Review of a nanobody against an Alphaproteobacteria aldolase

The starting design is a 119-residue nanobody that sits against a largely helical face of an Alphaproteobacteria aldolase, using all three CDRs and part of its framework. All structures and effects here are computational predictions, and real binding may differ.

Target sequence: MNEVFEDRKKGFEKKYELDKDLEFRVLARRDKLFGAWLAEIQGLSGEEAQEYVRHIAQSNFKEPGDQDMFDQALSDFSSKGISMSISELQEKLSLFFHEAKKQIDEE

Starting nanobody: QVQLQESGGGLVQAGGSLRLSCAASGSDFMILAAGWYRQAPGKLRELVAAISLGGRTNYADSVKGRFTISRDNAKNTVYLQMNSLKAEDTAVYYCNAFIAVRDDLDDYWGQGTQVTVSS

In silico complex, binder last:
């Protein structure tokens, strides 16, 4: 129980540390990339995918942490019969963070 | 499509205050996040302060307690209140905003406004 609470606390502190140490443009690019991946998994394309990405980014910048983004993704996946875990989402978000930082650094 | 215009820069004595404004104009857009960057001669551009759609803020260590970022969504304007200014704050200040429009989701830059703090 204490370990789970400390893990969630570390997640929030990591996000705040990243916001503090990194340009918000990196987080924006990360959410754009992550949202595009979420849309792809659901079979969305074209305008439908773009709207999904914009909605995901909007939600994530409105609330602290990444919980609302994960909750939305899991709900959307469940409604379509797609299996996904919080752990998988967290791993992917971390990969997209590193890709976003690379893209912003090369700009 | 969307344009950002900074204003409020100028010359001020150390210990003084300035308020910068970044006004966004265009049609059918929403600012998801915005921030102020600064660049002094010979230095890299650095993030000074940022604010999210939900109003959460963060600041560079060098300006904490002296600078305050805020936003007025009705006016599509982001502000930077700069108090207790130091010579080290002398720089060109740029606004950047992450903006959702119908056909795009990307960040936009303003042209910059000069802030000069005299000792």
């Amino acid at each position: 129980m204490n370990e789970v609470f400390e893990d969630r606390k570390k997640g929030f502190e990591k996000k705040y540390e990243l916001d503090k140490d990194l340009e918000f443009r990196v987080l924006a690019r990360r959410d754009k990339l992550f949202g595009a991946w979420l849309a792809e998994i659901q079979g969305l394309s074209g305008e439908e995918a773009q709207e999904y990405v914009r909605h995901i980014a909007q939600s994530n910048f409105k609330e602290p942490g990444d919980q609302d983004m994960f909750d939305q993704a899991l709900s959307d996946f469940s409604s379509k019969g797609i299996s996904m875990s919080i752990s998988e989402l967290q791993e992917k978000l971390s990969l997209f963070f590193h890709e976003a930082k690379k893209q912003i650094d090369e700009e | 499509q969307v344009q950002l215009q900074e204003s409020g820069g100028g010359l001020v004595q150390a210990g003084g205050s300035l308020r910068l404004s970044c006004a966004a104009s265009g049609s059918d857009f929403m600012i998801l996040a915005a921030g102020w960057y600064r660049q002094a001669p010979g230095k890299l551009r650095e993030l000074v302060a940022a604010i999210s759609l939900g109003g959460r803020t963060n600041y560079a260590d060098s300006v904490k307690g002296r600078f305050t970022i805020s936003r007025d969504n009705a006016k599509n304007t982001v502000y930077l209140q700069m108090n207790s200014l130091k010579a080290e704050d002398t720089a060109v200040y740029y606004c950047n905003a992450f903006i959702a429009v119908r056909d795009d989701l990307d960040d936009y830059w303003g042209q910059g406004t000069q802030v000069t703090v005299s000792s």

Numbering is sequential along each chain and follows no antibody scheme. Binder Ala33, Tyr37, Leu47, Ala50 and Asn96 surround target Phe24, while binder Ala33, Leu53 and Phe98 meet target Phe61. In CDR3, Leu105 rests against target Lys32, Val53 and Arg54. Salt bridges join binder Asp61 to target Lys20 and binder Asp107 to target Arg25. Every mutation is in the binder and is made on the parent sequence, the best design up to that point.

Design 1. D104K/D106V replaces two CDR3 aspartates, Asp104 grazing target Arg54 and Asp106 grazing target Arg29 and Lys32. Predicted affinity falls sharply, and the parent sequence stays. The nanobody can no longer be placed reliably. Removing two negative charges and adding a positive one probably suits this basic patch poorly.

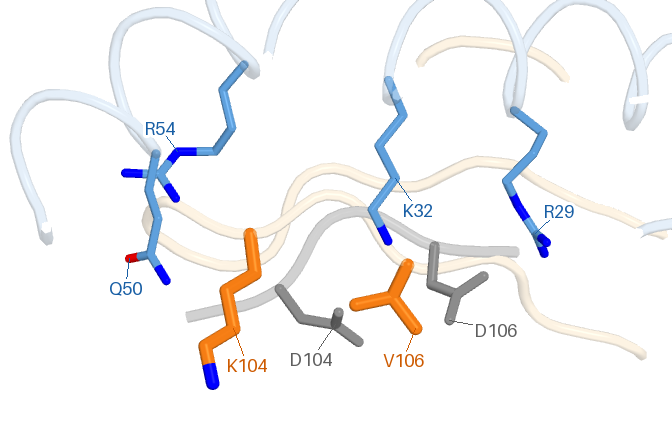
D104K/D106V is laid onto the parent's pose near target Arg29, Lys32 and Arg54, with old side chains gray, new ones orange and target residues blue. Dashes in these pictures mark polar contacts in a single prediction; the text counts only contacts that most of the models share.

Design 2. A33L/S52R enlarges Ala33, which lies against target Phe24 and Phe61, and Ser52, which hydrogen-bonds to the backbone of that same Phe61. This is expected to be a much weaker binder and is dropped. No dependable pose emerges. Leucine may crowd the two rings, or arginine may fit poorly beside them.

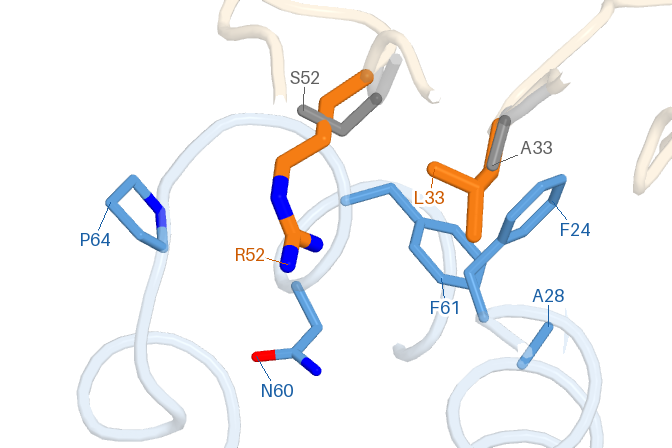
A33L/S52R is shown with target Phe24, Ala28 and Phe61.

Design 3. V101T/R102K alters CDR3 where Val101 brushes target Arg54 and Arg102 makes a backbone hydrogen bond to it. Computed binding goes up, and this becomes the parent sequence. Thr101 and Lys102 both make backbone hydrogen bonds to target Arg54, and binder Phe98 gains contact with target Ala57. The extra bond may steady the loop, though neither mutation can be credited alone.

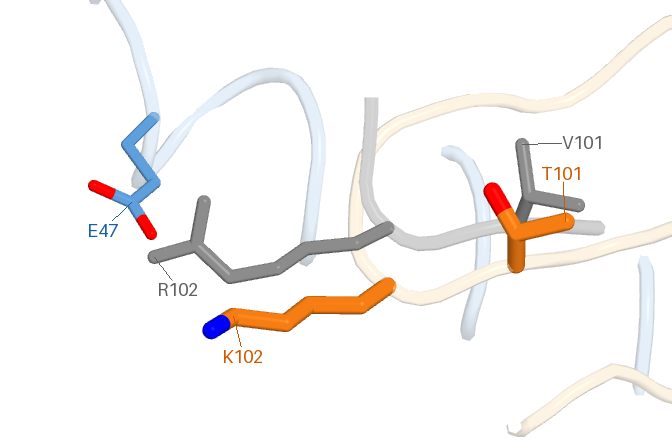
V101T/R102K is shown with target Glu47.

Design 4. M30I/L53G/D103S changes Met30, resting on target Gln58, Leu53, resting on target Lys62, and Asp103, loosely near target Gln50 and Arg54. Predicted binding is far weaker, so none is kept. Gly53 forms a main-chain hydrogen bond with target Phe61, but Ile30 only grazes target Gln58 and binder Ala50 leaves target Phe24. Lost nonpolar packing plausibly outweighs the polar gains.

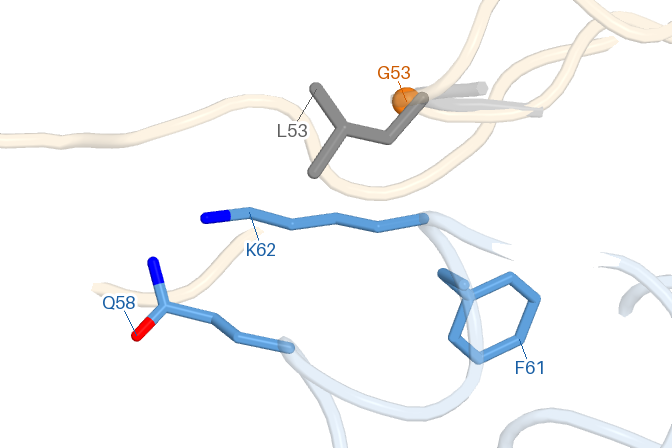
L53G is shown with target Gln58, Phe61 and Lys62.

Design 5. N96D/F98Y/D107S changes Asn96, against target Phe24 and Arg25, Phe98, among target Phe24, Ala28, Lys32, Ala57 and Phe61, and Asp107, paired with target Arg25. Computed binding goes down, and the parent sequence stands. The pose shifts: Tyr98 hydrogen-bonds to target Asp31, Ser107 cannot keep the salt bridge, and binder Tyr37 loses target Phe24 and Arg25. The new contacts seem not to repay the disturbed central packing.

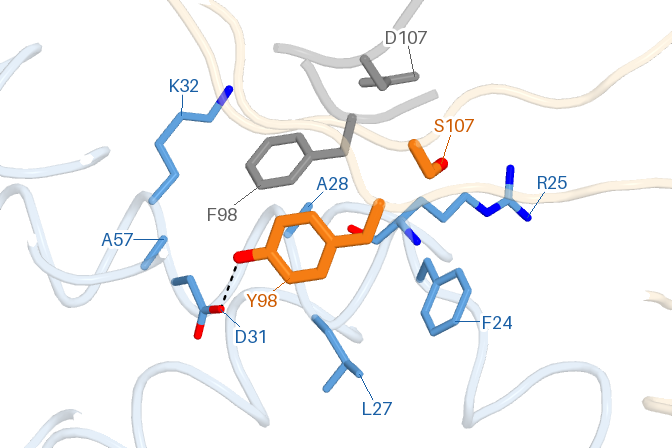
F98Y/D107S is shown with target Phe24, Arg25, Ala28 and Asp31.

Design 6. A34G/L53P/F98V alters Ala34, at the edge of target Phe24, Leu53, on target Lys62, and Phe98, which spans target Phe24 and Phe61. The combination is expected to hurt badly and is discarded. Its pose is too uncertain to read. Glycine adds flexibility and proline restricts the backbone, so a change in loop shape is one possible cause.

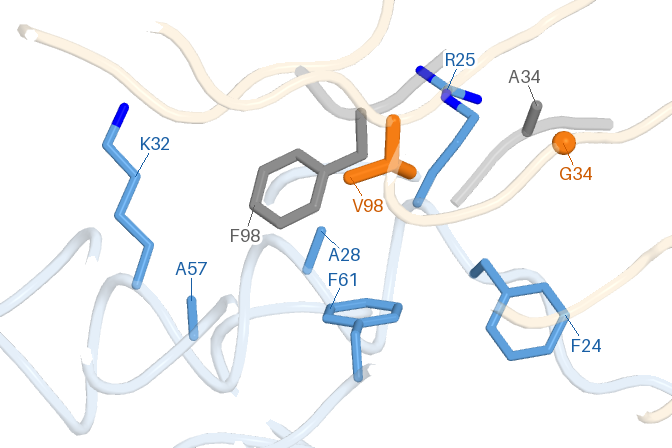
A34G/F98V is shown with target Phe24, Ala28, Ala57 and Phe61.

Design 7. L53Y/F98Y puts tyrosine in place of Leu53, against target Lys62, and Phe98, in the mostly nonpolar patch around target Ala28. Predicted affinity falls steeply, and neither is retained. There is no trustworthy placement. Both designs with Tyr98 have lost ground, suggesting its hydroxyl is unwelcome, although the ring at binder position 53 could also be responsible.

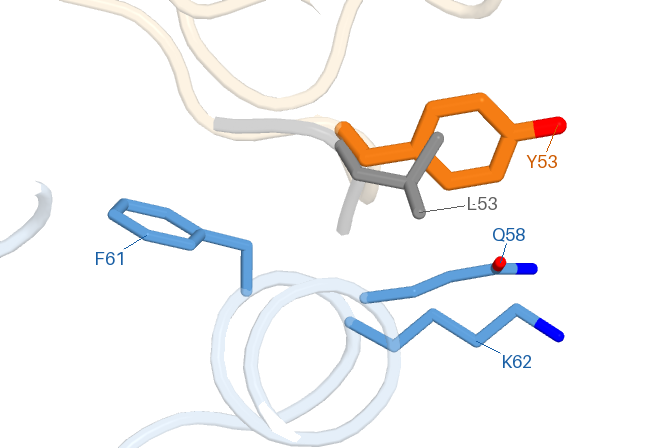
L53Y is laid onto the parent's pose near target Gln58, Phe61 and Lys62.

Design 8. A33F/G54Q adds bulk at Ala33, touching target Phe24 and Phe61, and at Gly54, whose backbone bonds to that of target Phe61. Computed binding goes down a long way, leaving the parent sequence in place. With no reliable pose, the reason is a guess: both sites may need small residues to approach the target closely.

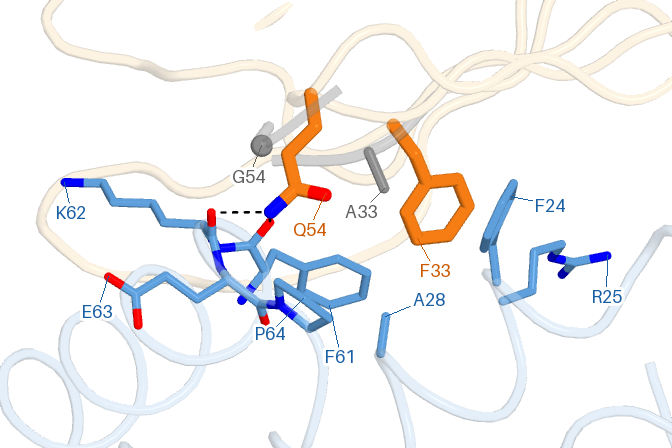
A33F/G54Q is shown with target Phe24, Phe61, Lys62 and Glu63.

Design 9. M30I/S52L/R56G replaces Met30, on target Gln58, Ser52, now only skimming target Phe61, and Arg56, on target Pro64. Predicted affinity rises, and all three enter the parent sequence. Leu52 packs against target Phe61, while Ile30 makes little contact and Gly56 none that persists. Better nonpolar cover of the ring is the likeliest explanation, though S52L is not tested alone.

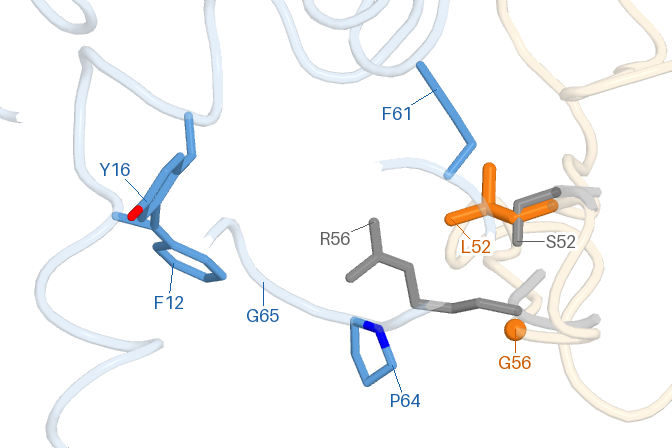
S52L/R56G is shown with target Phe12, Tyr16, Phe61 and Pro64.

Design 10. K102H/L105W changes Lys102, now lightly touching target Arg54, and Leu105, nestled among target Lys32, Val53, Arg54 and Ala57. The result is expected to be a far weaker binder and is set aside. Trp105 keeps those neighbors and adds target Asp31, but binder Leu32 and Phe98 both lose target Ala57. The large indole may gain its contacts by displacing others.

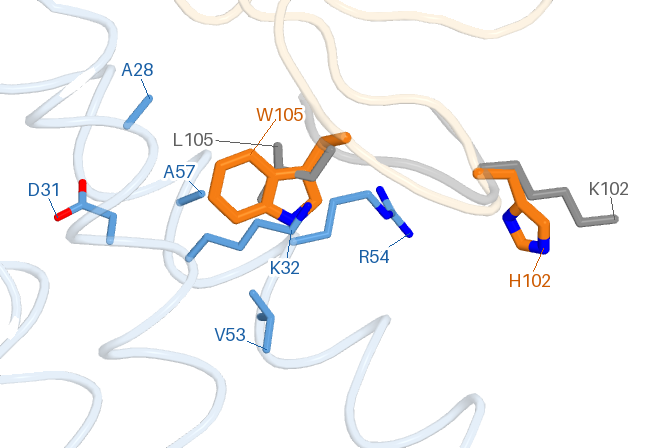
K102H/L105W is shown with target Asp31, Lys32, Arg54 and Ala57.

Design 11. F98L/L105F/D107Q swaps the side chains of Phe98 and Leu105, which share target Lys32 and Ala57, and neutralizes Asp107, the partner of target Arg25. Predicted binding is much weaker, and the parent sequence is unchanged. The nanobody adopts a different pose, with Gln107 against target Ala28 and Phe61. As in design 5, losing Asp107 accompanies movement, so its salt bridge may help set the orientation.

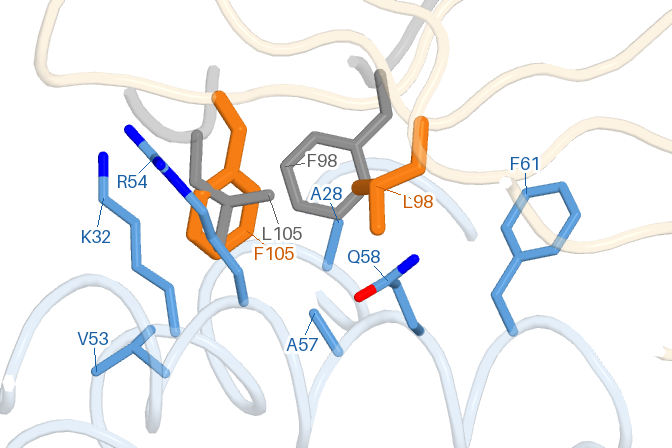
F98L/L105F is shown with target Lys32, Arg54, Ala57 and Phe61.

Design 12. A33N/K102R puts an amide at Ala33, against target Phe24 and Phe61, and restores arginine at Lys102, beside target Arg54. Computed binding goes down sharply, so both are dropped. Asn33 still meets both rings and Arg102 makes a backbone bond to target Arg54, yet binder Phe98 and Leu105 lose target Ala57. A larger, polar group probably fits poorly here, consistent with the other enlargements of binder Ala33.

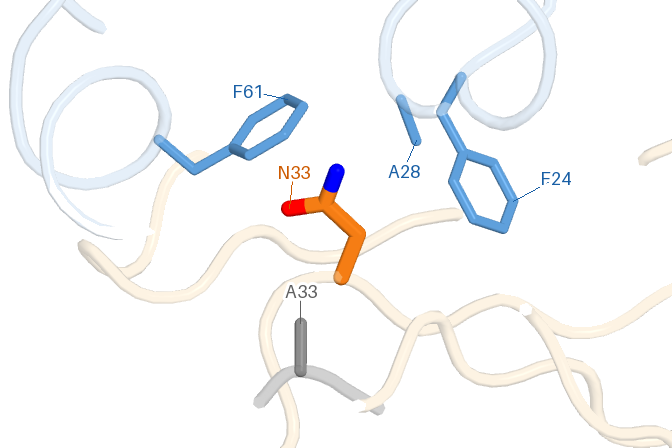
A33N is shown with target Phe24, Ala28 and Phe61.

Design 13. L32F/F98I changes Leu32, on target Ala57, Gln58 and Phe61, and Phe98, on target Ala28, Lys32, Ala57 and Phe61. Predicted affinity is about level, and the parent sequence is retained. Phe32 keeps the same partners, Ile98 settles on target Phe24, Arg25 and Ala28, and binder Leu105 loses much of its packing. Gains and losses appear to cancel, suggesting that binder position 98 need not be aromatic.

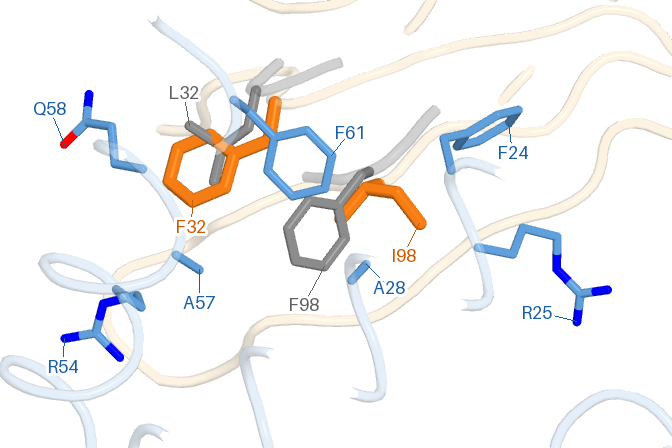
L32F/F98I is shown with target Phe24, Ala28, Ala57, Gln58 and Phe61.

Design 14. A34S/F98V adds a hydroxyl to Ala34, which skims target Phe24, and shrinks Phe98, still touching target Ala28, Lys32, Ala57 and Phe61. The pair is expected to help and joins the parent sequence. Val98 meets target Phe24 and Ala28, while Ser34 stays marginal. Binder Leu52, Thr57 and Asn58 gain contact with target Leu18, although binder Leu105 loses some packing. A smaller residue may let the nanobody settle toward that target loop. F98V also appears in design 6, so its effect seems to depend on the surrounding sequence.

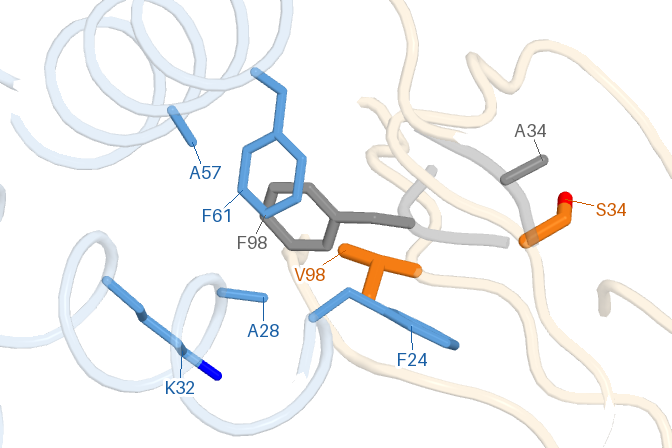
A34S/F98V is shown with target Phe24, Ala28, Lys32 and Phe61.

Design 15. A50N/T101L/D104E alters Ala50, on target Phe24, Thr101, backbone-bonded to target Arg54, and Asp104, salt-bridged to target Lys32. Predicted affinity falls a long way, and none carries forward. Asn50 still touches the ring, but the hydrogen bond and salt bridge disappear, and binder Leu47 loses target Phe24. Crowding at the ring and a loosened CDR3 could both contribute.

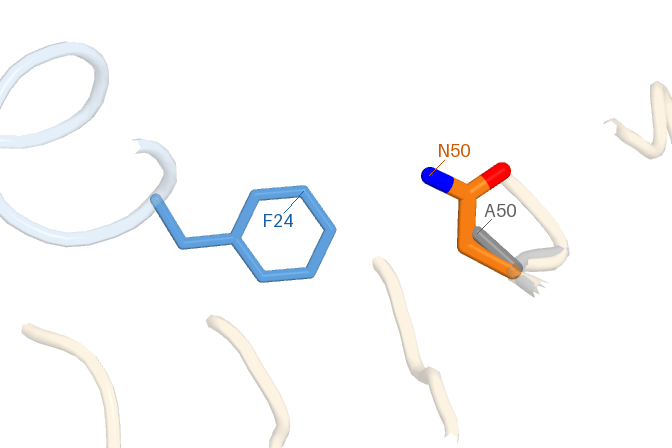
A50N is shown with target Phe24, with the parent laid onto the new pose.

Design 16. G54R/G56S/N96D replaces Gly54, backbone-bonded to target Phe61, Gly56, brushing target Tyr16 and Leu18, and Asn96, against target Phe24 and Arg25. Predicted binding is far weaker, and the parent sequence holds. Arg54 of the binder gains a salt bridge with target Glu63, but CDR2 loses its hold on target Leu18 and Asp96 leaves target Arg25. The glycines may permit a loop shape that matters more than the added charge pair.

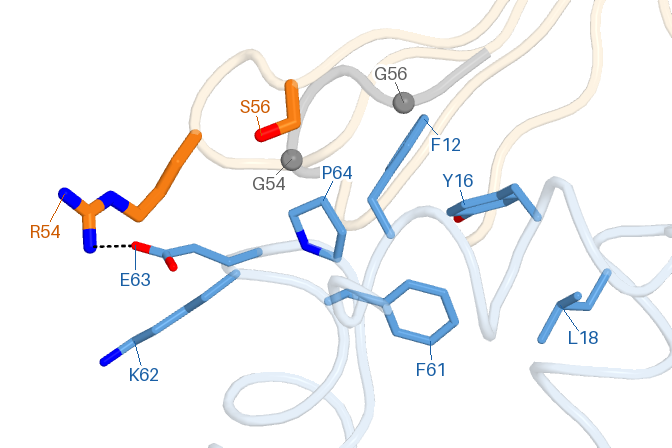
G54R/G56S is shown with target Tyr16, Leu18, Phe61 and Glu63.

The best overall is design 14, which carries M30I/A34S/S52L/R56G/F98V/V101T/R102K. It is expected to be a much stronger binder than the starting design, and its interface is predicted with confidence.

Final nanobody: QVQLQESGGGLVQAGGSLRLSCAASGSDFIILASGWYRQAPGKLRELVAAILLGGGTNYADSVKGRFTISRDNAKNTVYLQMNSLKAEDTAVYYCNAVIATKDDLDDYWGQGTQVTVSS

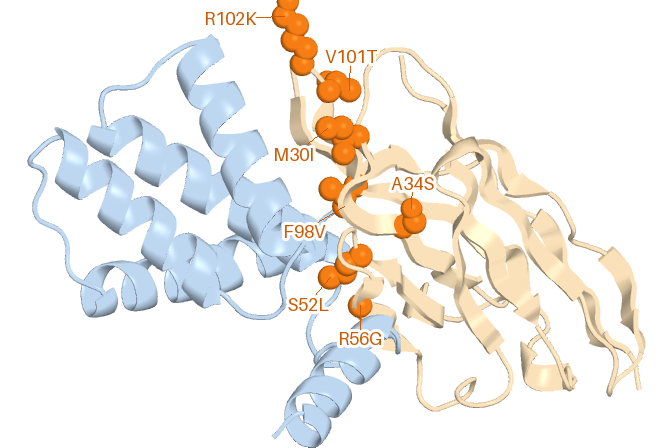
The final complex shows the target in pale blue and the binder in pale orange, with side chains that differ from the start as orange spheres.

The predictions favor close nonpolar cover of target Phe24 and Phe61. On the binder, that means alanine at 33 and 50, leucine at 52 and 53, a hydrophobic residue at 32 and a compact one such as valine at 98, supported by Tyr37, Leu47 and Asn96. They also favor backbone hydrogen bonds from binder Gly54 to target Phe61, binder Thr57 to target Tyr16 and Leu18, and binder Thr101 and Lys102 to target Arg54. Binder aspartates at 104, 106 and 107 complement target Lys32, Arg29 and Arg25, while framework Asp61 and Lys64 pair with target Lys20 and Glu17. Because mutations always come in groups, advice on single positions is an inference. With that limit, the predictions argue against enlarging binder positions 33, 50, 54 or 105, replacing Leu53, using aspartate at 96 or tyrosine at 98, and removing the CDR3 aspartates that face the target's basic patch.